Mutating a nanobody against the ClpS adapter protein

Target sequence: MMFPVSTTQPVRAMADKDDGSPGTPGVGIATRTRAKAKKPSMYKVLLLNDDYTPMEFVVMVLQRFFNMDIEQATQVMLHVHQQGVGVCGVFSYEVAETKVNQVMDAARQNQHPLQCTLEKA

Starting nanobody: QVQLVESGGGLVQAGGSLRLSCGASGTKDKFFAMGWYRQASGKQRELVASIFDRTFTKYADSVKGRFTISRDNAKNTVYLQMNSLKPEDTAVYYCKAITIEPPELESYWGQGTQVTVSS

Predicted structure:
Amino acid sequence: MMFPVSTTQPVRAMADKDDGSPGTPGVGIATRTRAKAKKPSMYKVLLLNDDYTPMEFVVMVLQRFFNMDIEQATQVMLHVHQQGVGVCGVFSYEVAETKVNQVMDAARQNQHPLQCTLEKA
Amino acid sequence: QVQLVESGGGLVQAGGSLRLSCGASGTKDKFFAMGWYRQASGKQRELVASIFDRTFTKYADSVKGRFTISRDNAKNTVYLQMNSLKPEDTAVYYCKAITIEPPELESYWGQGTQVTVSS
């Protein structure tokens, strides 16, 4: 599952209601500390500039794997070219990892040195 | 100064075909990318097909397999072959072209051509 809404992060509000807990004889009823649910972390997927990957390949990658239209993909490609790095999108960890792998596989299949990575948003 | 002029629109029966052309003037440079968009009455403009270089094309799901985009770089012209037309293809079709001069891009729109597909 790509979004960490797993129950291991959130602990359901335990009632202190121990609607089930009373009846413990005379032993003190400890207040349970409930772990708070963690906010899901989001990750940026980044492309890094290089001097060898064709601009057309970068645009194709952005269209295919990030569902950008041609104008948006071209703008992101030009930003990567000018600034050295650009953001392709922001996703849950598992989706971001999948996007990185898709881009890296496509680049290497086509013998381009394009680098794609992720970082916490 | 760059102008895009669409042609080839009109009225056609469902199942028929049309070929749209978009010619460019006011520049000698080849466009980085060209494409077709459409806007049906009361709807937002949507991508139909785009092409950059001769190799990379993208199509809307609703037209895939029926429409083919191509370009002639010597004439600075983009084409849309529309086959198996359906009434839902009825829209104004717009040509778009993109030039780049890193780090900047410019985009240009044509005036639009009406395509009407009758039942």
């Amino acid at each position: 599952m790509m979004f960490p809404v797993s129950t291991t992060q959130p602990v359901r509000a335990m009632a202190d209601k121990d609607d089930g807990s009373p009846g413990t004889p005379g032993v003190g009823i400890a207040t349970r500390t409930r772990a708070k649910a963690k906010k899901p972390s989001m990750y940026k997927v980044l492309l890094l500039n290089d001097d060898y990957t064709p601009m057309e390949f970068v645009v194709m990658v952005l269209q295919r794997f990030f569902n950008m239209d041609i104008e948006q993909a071209t703008q992101v490609m030009l930003h990567v070219h000018q600034q050295g790095v650009g953001v392709c999108g922001v996703f849950s960890y598992e989706v971001a990892e999948t996007k990185v792998n898709q881009v890296m596989d496509a680049a290497r299949q086509n013998q381009h040195p394009l680098q794609c990575t992720l970082e916490k948003a | 100064q760059v102008q895009l002029v669409e042609s080839g629109g009109g009225l056609v029966q469902a199942g028929g075909s049309l070929r749209l052309s978009c010619g460019a003037s006011g520049t000698k440079d080849k466009f980085f990318a060209m494409g077709w968009y459409r806007q049906a009455s009361g709807k937002q403009r949507e991508l139909v097909a785009s092409i950059f270089d001769r190799t990379f094309t993208k199509y809307a799901d609703s037209v895939k397999g029926r429409f083919t985009i191509s370009r002639d770089n010597a004439k600075n012209t983009v084409y849309l072959q529309m086959n198996s037309l359906k009434p839902e293809d009825t829209a104004v079709y717009y040509c778009k072209a993109i030039t780049i001069e890193p780090p900047e891009l410019e985009s240009y729109w044509g005036q639009g051509t009406q395509v009407t597909v009758s039942s």

The target is ClpS, the adapter protein of the ATP-dependent Clp protease, from Pseudomonadota. The site is a helical surface running from target M55 to Q82, where hydrophobic residues (V59, M60, I70, L78) lie among glutamines and two glutamates, E56 and E71. Numbering is sequential along each chain, with no antibody scheme applied.

All structures and binding effects here are computed, and none has been measured. Each variant is built on and compared with the best design so far, which I call the reference. Mutations are always in the binder.

The first variant combines F56R in CDR2 with E104L in CDR3. Binder F56 rests on target E56 and M60, while E104 only grazes target L78. The predicted grip loosens sharply. No reliable pose emerges, so there are no new contacts to inspect, and the loss cannot be assigned to either mutation.

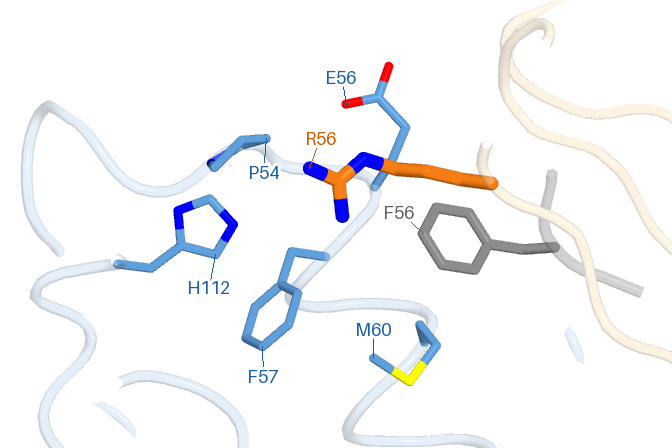
F56R near target E56, F57 and M60, with the old side chain gray, the new one orange and target residues blue. These views use one predicted model apiece and draw its polar contacts as dashes; only those that persist from model to model count as bonds in the text.

Next come F52Q and P102V. F52 in CDR2 lies against target E56, V59, M60 and I70, and P102 in CDR3 against L78. The modeled complex suggests essentially unchanged binding, so the reference stays. Q52 keeps three of those partners and hydrogen-bonds to the backbone of target E56, while V102 only brushes the surface. Binder F56 also reaches target Q63, and I100 reaches T74, which may offset the lost packing.

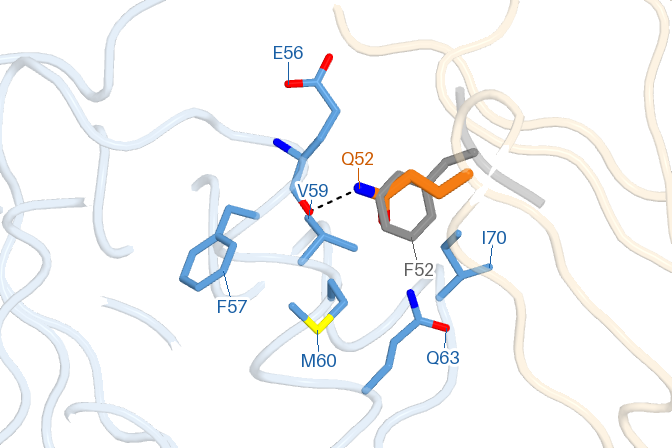
F52Q among target E56, V59, M60 and I70.

I98R changes a CDR3 isoleucine that sits against target I70 and E71. Here the mutation lowers predicted binding a great deal, and the model finds no convincing pose. Arginine might look like a partner for E71, but it probably fits poorly where a compact hydrophobic side chain meets I70.

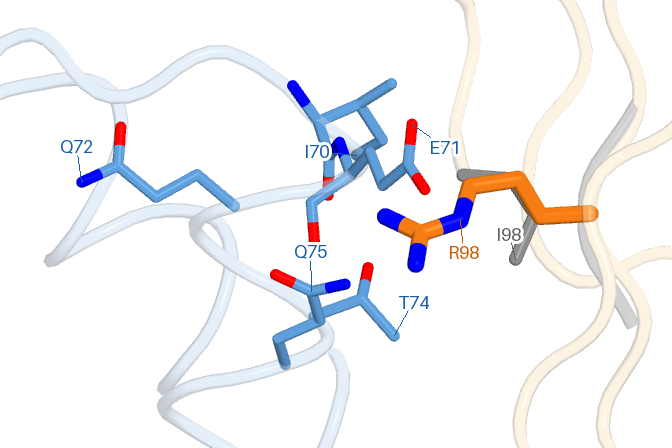
I98R overlaid on the earlier pose, beside target I70 and E71.

F56P and K96P replace the ring on target E56 and M60 and a CDR3 lysine that forms a salt bridge with target E71. With both in place, the binder is expected to bind about as before, and neither is kept. The prolines make no lasting contact, and F52 leaves target M60. However, binder Y37 now meets target I70, and binder S50 and T57 hydrogen-bond to Q63, so other contacts may be compensating.

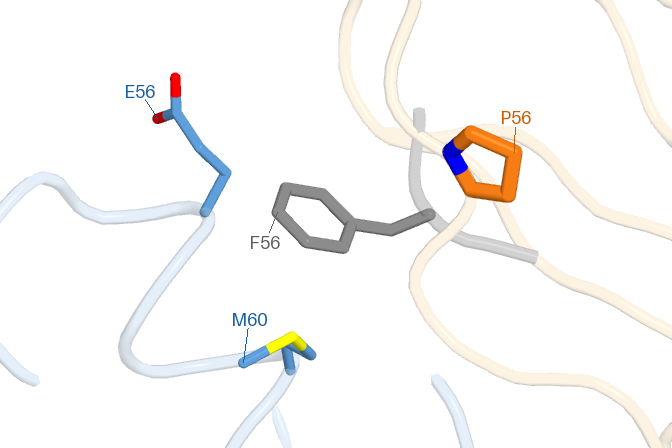
F56P beside target E56 and M60.

S107D alters a CDR3 serine that lightly touches target E71. There is reason to expect much weaker binding. The pose becomes uncertain, plausibly because a larger, negatively charged side chain is forced up against the glutamate.

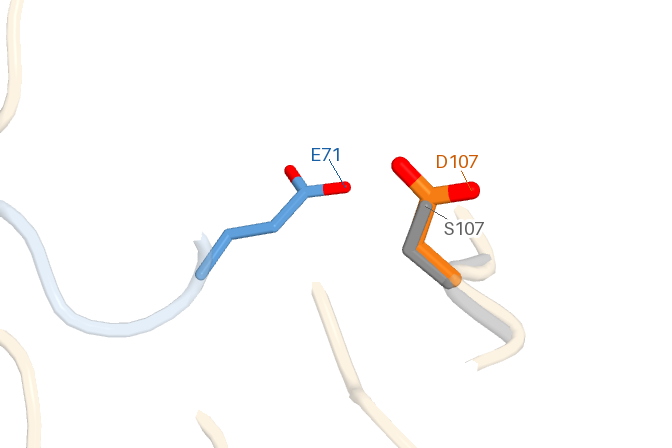
S107D overlaid on the earlier pose, next to target E71.

T55G removes a CDR2 side chain with no stable target contact. Following this mutation, predicted binding is enhanced, and the variant becomes the reference. G55 makes no steady contact either, but its neighbor R54 now leans on target E56, while binder A33 leaves target I70. Glycine may let the loop bend in a way that brings the arginine to the acid.

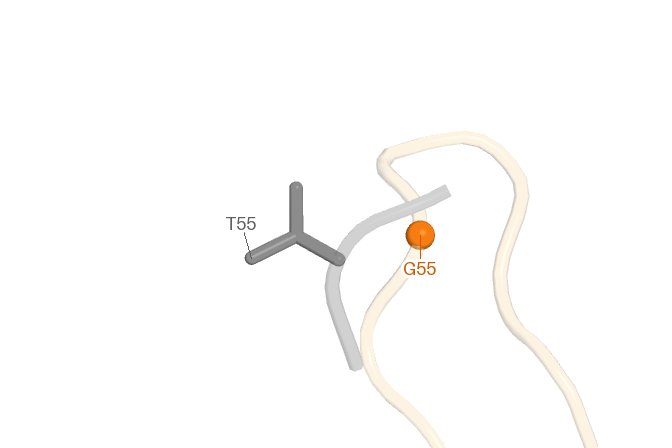
T55G, with the old binder overlaid on the new pose and no target residue close enough to draw.

R54D swaps that arginine on target E56 for aspartate. The computed grip is greatly loosened, and no dependable pose remains. The likely cause is charge reversal, with attraction to the glutamate turned into repulsion.

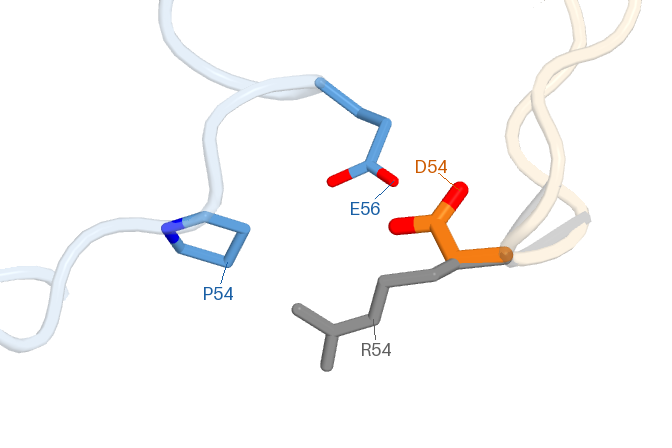
R54D near target P54 and E56.

F56W enlarges the ring that covers target E56 and M60. The model suggests no real change in binding, and the reference stands. Tryptophan holds on to target M60 and trades E56 for F57, so the extra bulk seems to shift the contact without improving it.

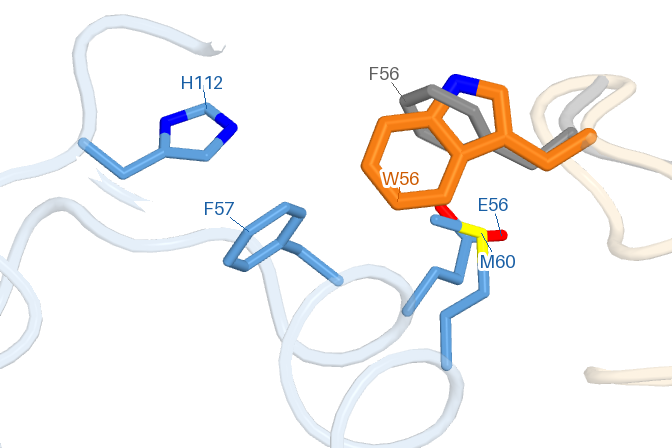
F56W among target E56, F57 and M60.

R54V puts a short hydrophobic residue in place of the arginine against target E56. This lowers predicted binding, though less than aspartate does. Valine still touches E56, and binder A33 returns to target I70. The order of arginine, then valine, then aspartate is what you would expect if charge matters at this position.

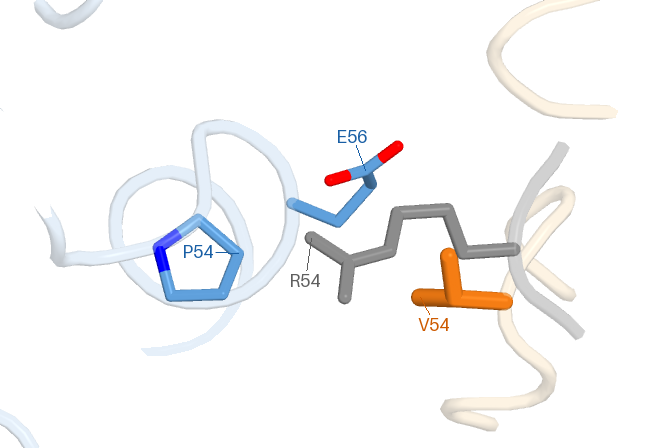
R54V near target P54 and E56.

P103G replaces a CDR3 proline resting on target Q82. With this change the binder is predicted to bind more tightly, and it becomes the new reference, carrying T55G along. The G103 backbone hydrogen-bonds to Q82, while binder P102 comes off target L78. Removing the rigid proline ring probably lets the loop tip settle more comfortably.

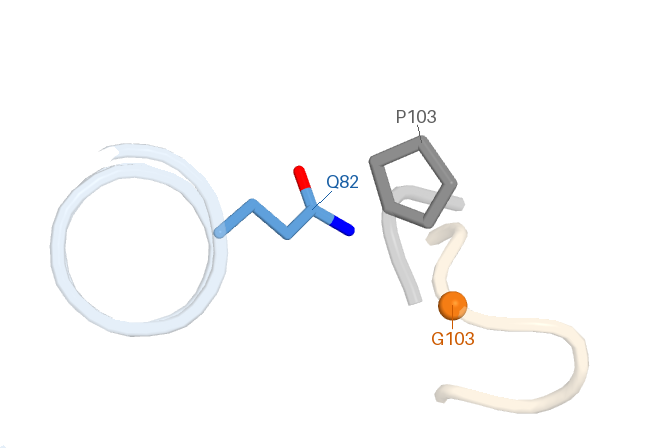
P103G beside target Q82.

D53E and F56L arrive together in CDR2, where D53 just grazes target E56 and F56 covers target E56 and M60. Binding is expected to be stronger, and both mutations join the reference. E53 remains marginal, L56 keeps both of phenylalanine's partners, and F52 slips off target M60. These contacts do not explain the gain, and neither mutation can be credited alone.

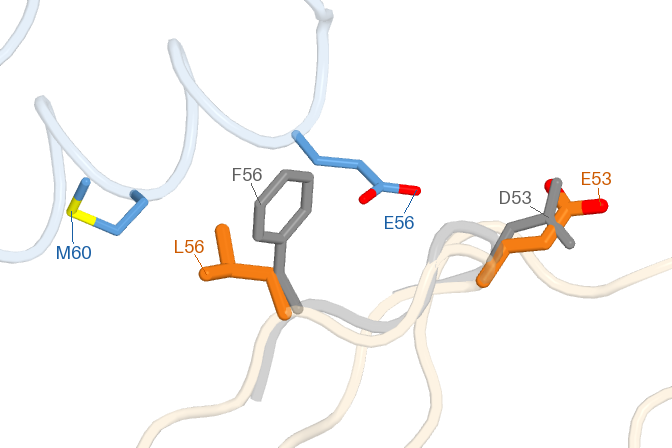
F56L and D53E near target E56 and M60.

K58L changes a CDR2 lysine that now lies against target Q63. Predicted binding is reduced, so lysine stays. Leucine actually touches more, reaching target M60, Q63 and R64, and binder K96 and I98 gain contacts with target I70 and E71, respectively. But F32 loses target T74, and G103 loses its bond to Q82. Extra packing at one end may pull the binder out of position at the other.

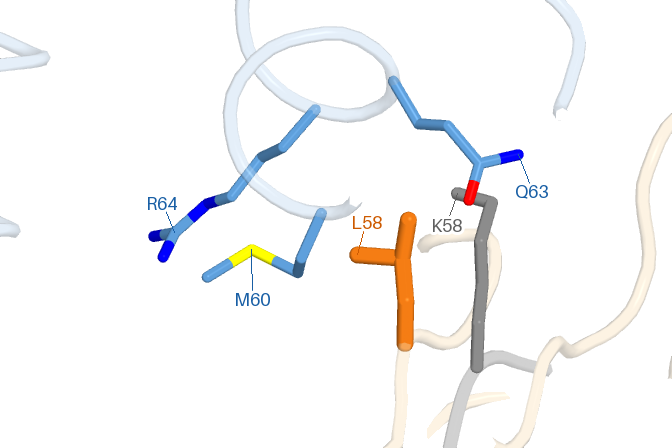
K58L among target M60, Q63 and R64.

F32W is paired with I100N. F32 in CDR1 nestles among target M55, E56, V59, T74 and M77, and I100 in CDR3 covers target L78. The modeled grip is much looser, with no trustworthy pose. Tryptophan could overfill a snug space, or asparagine could be too polar for the leucine, and this variant cannot separate the two.

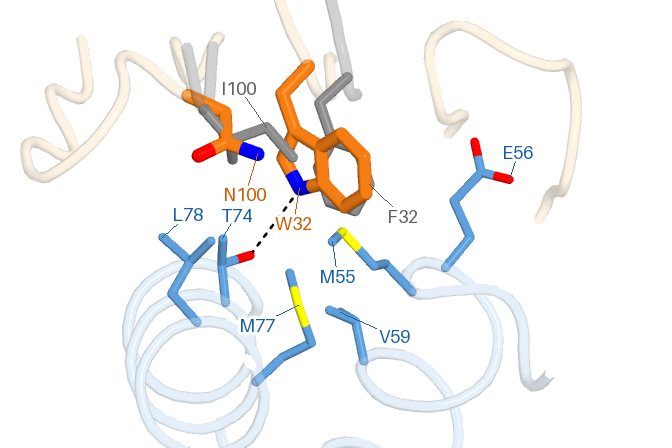
F32W and I100N with target M55, V59, T74, M77 and L78.

R54D returns, this time with L105Y. In the current reference, R54 touches target E56 and hydrogen-bonds to it through the backbone, while L105 in CDR3 lies across target E71, T74 and Q75. The prediction is far weaker binding, again without a settled pose. R54D was enough to do that in an earlier background, so this says little about tyrosine.

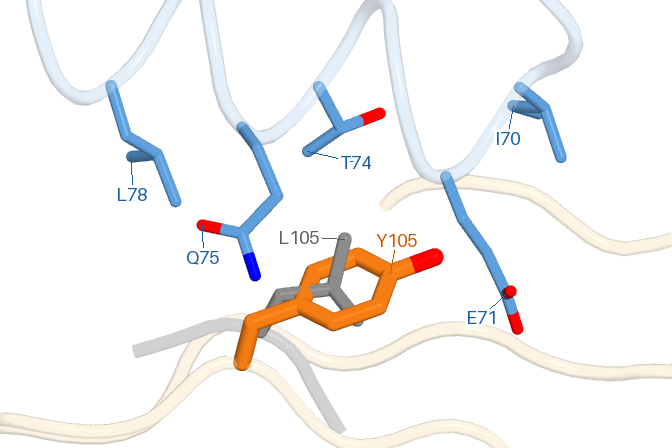
L105Y overlaid on the earlier pose, near target E71, T74 and Q75.

G103Y adds a large ring where the glycine backbone bonds to target Q82. Here computed binding holds steady, and glycine is retained. Tyrosine gives up that bond and lies against target M55, L78 and H81, apparently an even trade. Since such different residues do equally well, the earlier gain may owe more to losing proline than to glycine itself.

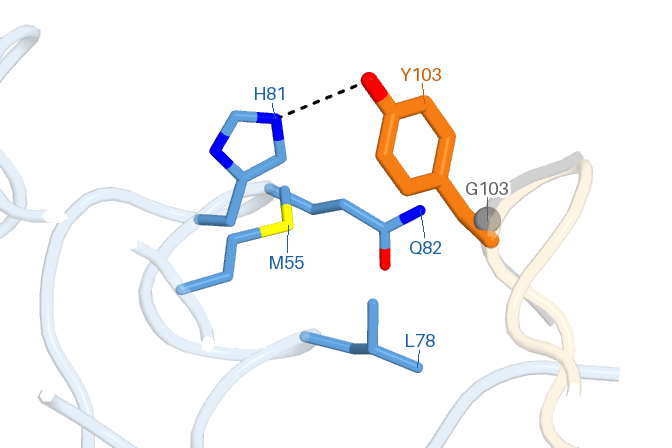
G103Y among target M55, L78, H81 and Q82.

Another variant joins R54D to L56W. Both original residues touch target E56, and L56 also covers M60. The binder is predicted to bind far more loosely. This time there is a pose to read: D54 sits close to the like charge of target E56 and lacks the backbone hydrogen bond, while W56 keeps only M60. That supports the repulsion explanation, although tryptophan may contribute.

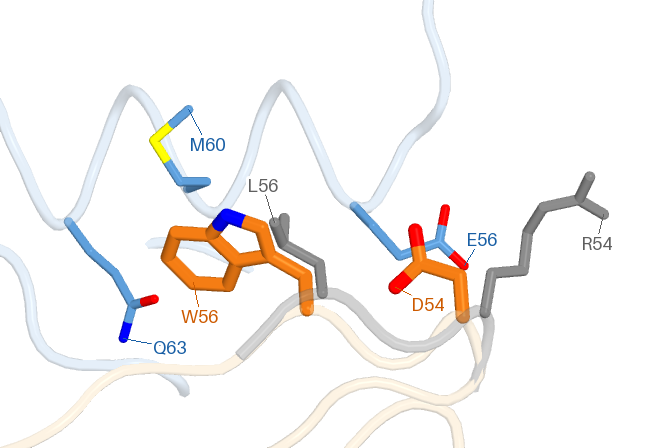
L56W and R54D near target E56, M60 and Q63.

S107H replaces the serine, which in this reference hydrogen-bonds to target E71. Binding is expected to be much weaker. Histidine keeps a hydrogen bond to E71 and even adds packing, so the contacts do not account for the loss. Taken with S107D, it suggests that this position needs a small side chain.

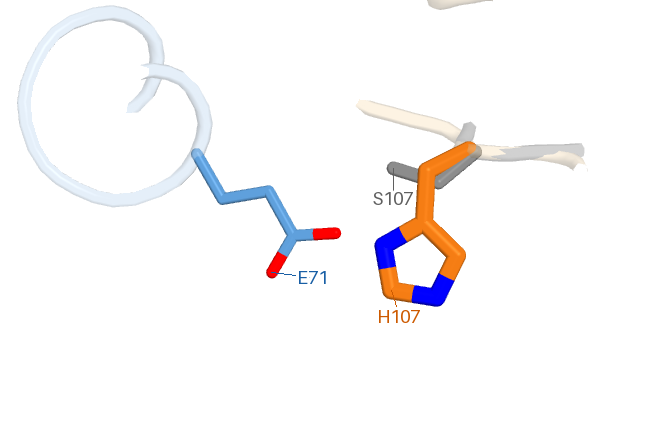
S107H next to target E71.

L105E puts an acid in place of the leucine spanning target E71, T74 and Q75. Predicted binding is reduced. Glutamate keeps all three contacts and adds a hydrogen bond to Q75, but that probably does not pay for shielding a charge from water beside the negative E71.

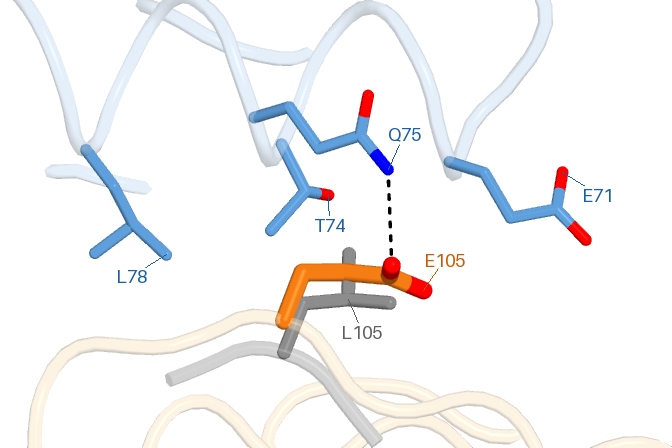
L105E among target E71, T74, Q75 and L78.

F52K and K58S change the ring on target E56, V59 and I70 and the lysine on target Q63. The modeled grip loosens severely. Both new residues hydrogen-bond to Q63, but K52 keeps only E56 of the ring's partners. Binder A33 picks up target I70, Y37 picks up D69, and S107 loses its bond to E71. The variant with Q52 kept V59 and I70 covered and held its ground, so uncovering them may be costly, though K58S could share the blame.

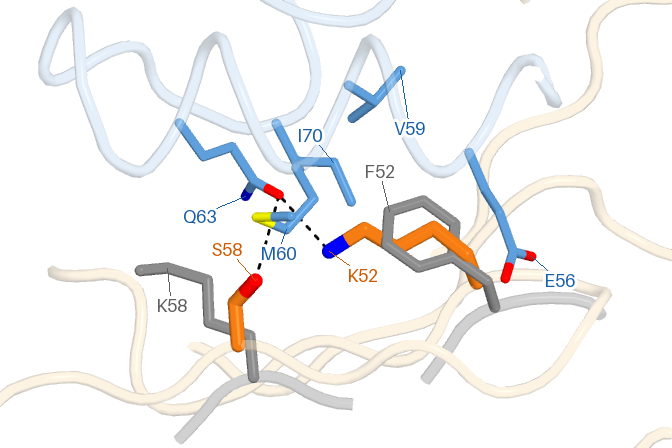
F52K and K58S with target E56, V59, Q63 and I70.

The best design overall carries D53E, T55G, F56L and P103G. It is predicted to bind far better than the starting nanobody, and its interface is modeled with confidence.

Final sequence: QVQLVESGGGLVQAGGSLRLSCGASGTKDKFFAMGWYRQASGKQRELVASIFERGLTKYADSVKGRFTISRDNAKNTVYLQMNSLKPEDTAVYYCKAITIEPGELESYWGQGTQVTVSS

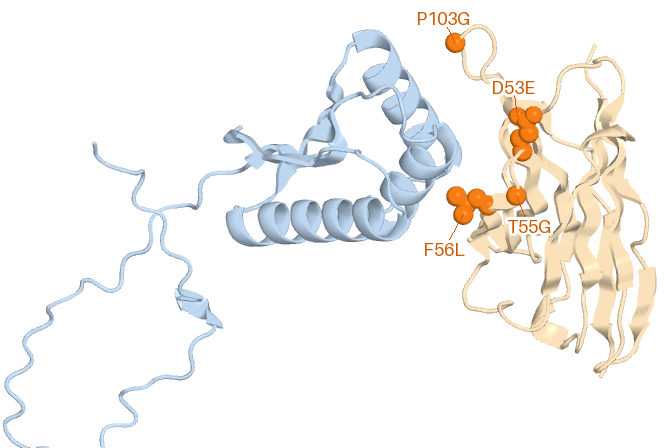
The final complex, with the target pale blue, the binder pale orange and side chains that differ from the start as orange spheres.

So what does this target want? The predictions favor hydrophobic cover across the helices: binder F32 among target M55, V59, T74 and M77, F52 on V59 and I70, L56 on M60, I98 on I70, I100 on L78, and L105 across E71, T74 and Q75. Single mutations support keeping positions 98 and 105 uncharged, whereas 32, 52 and 100 were only changed in pairs. Position 56 looks fairly tolerant.

Around that core, the predictions favor arginine at binder 54 for target E56, lysine over leucine at 58 beside Q63, and a small serine at 107 for E71. Binder K96 also forms a salt bridge with E71, though one double mutant does without it at no net predicted cost. Glycine suits loop positions 55 and 103, and tyrosine does as well at 103.

The things to avoid, on these predictions, are acids at binder 54, 105 and 107, where they face the target's glutamates, arginine at 98, and bulk at 107. Be wary, too, of judging a mutation by the contacts it adds, since K58L, S107H and L105E all gain some and are all predicted to bind more weakly.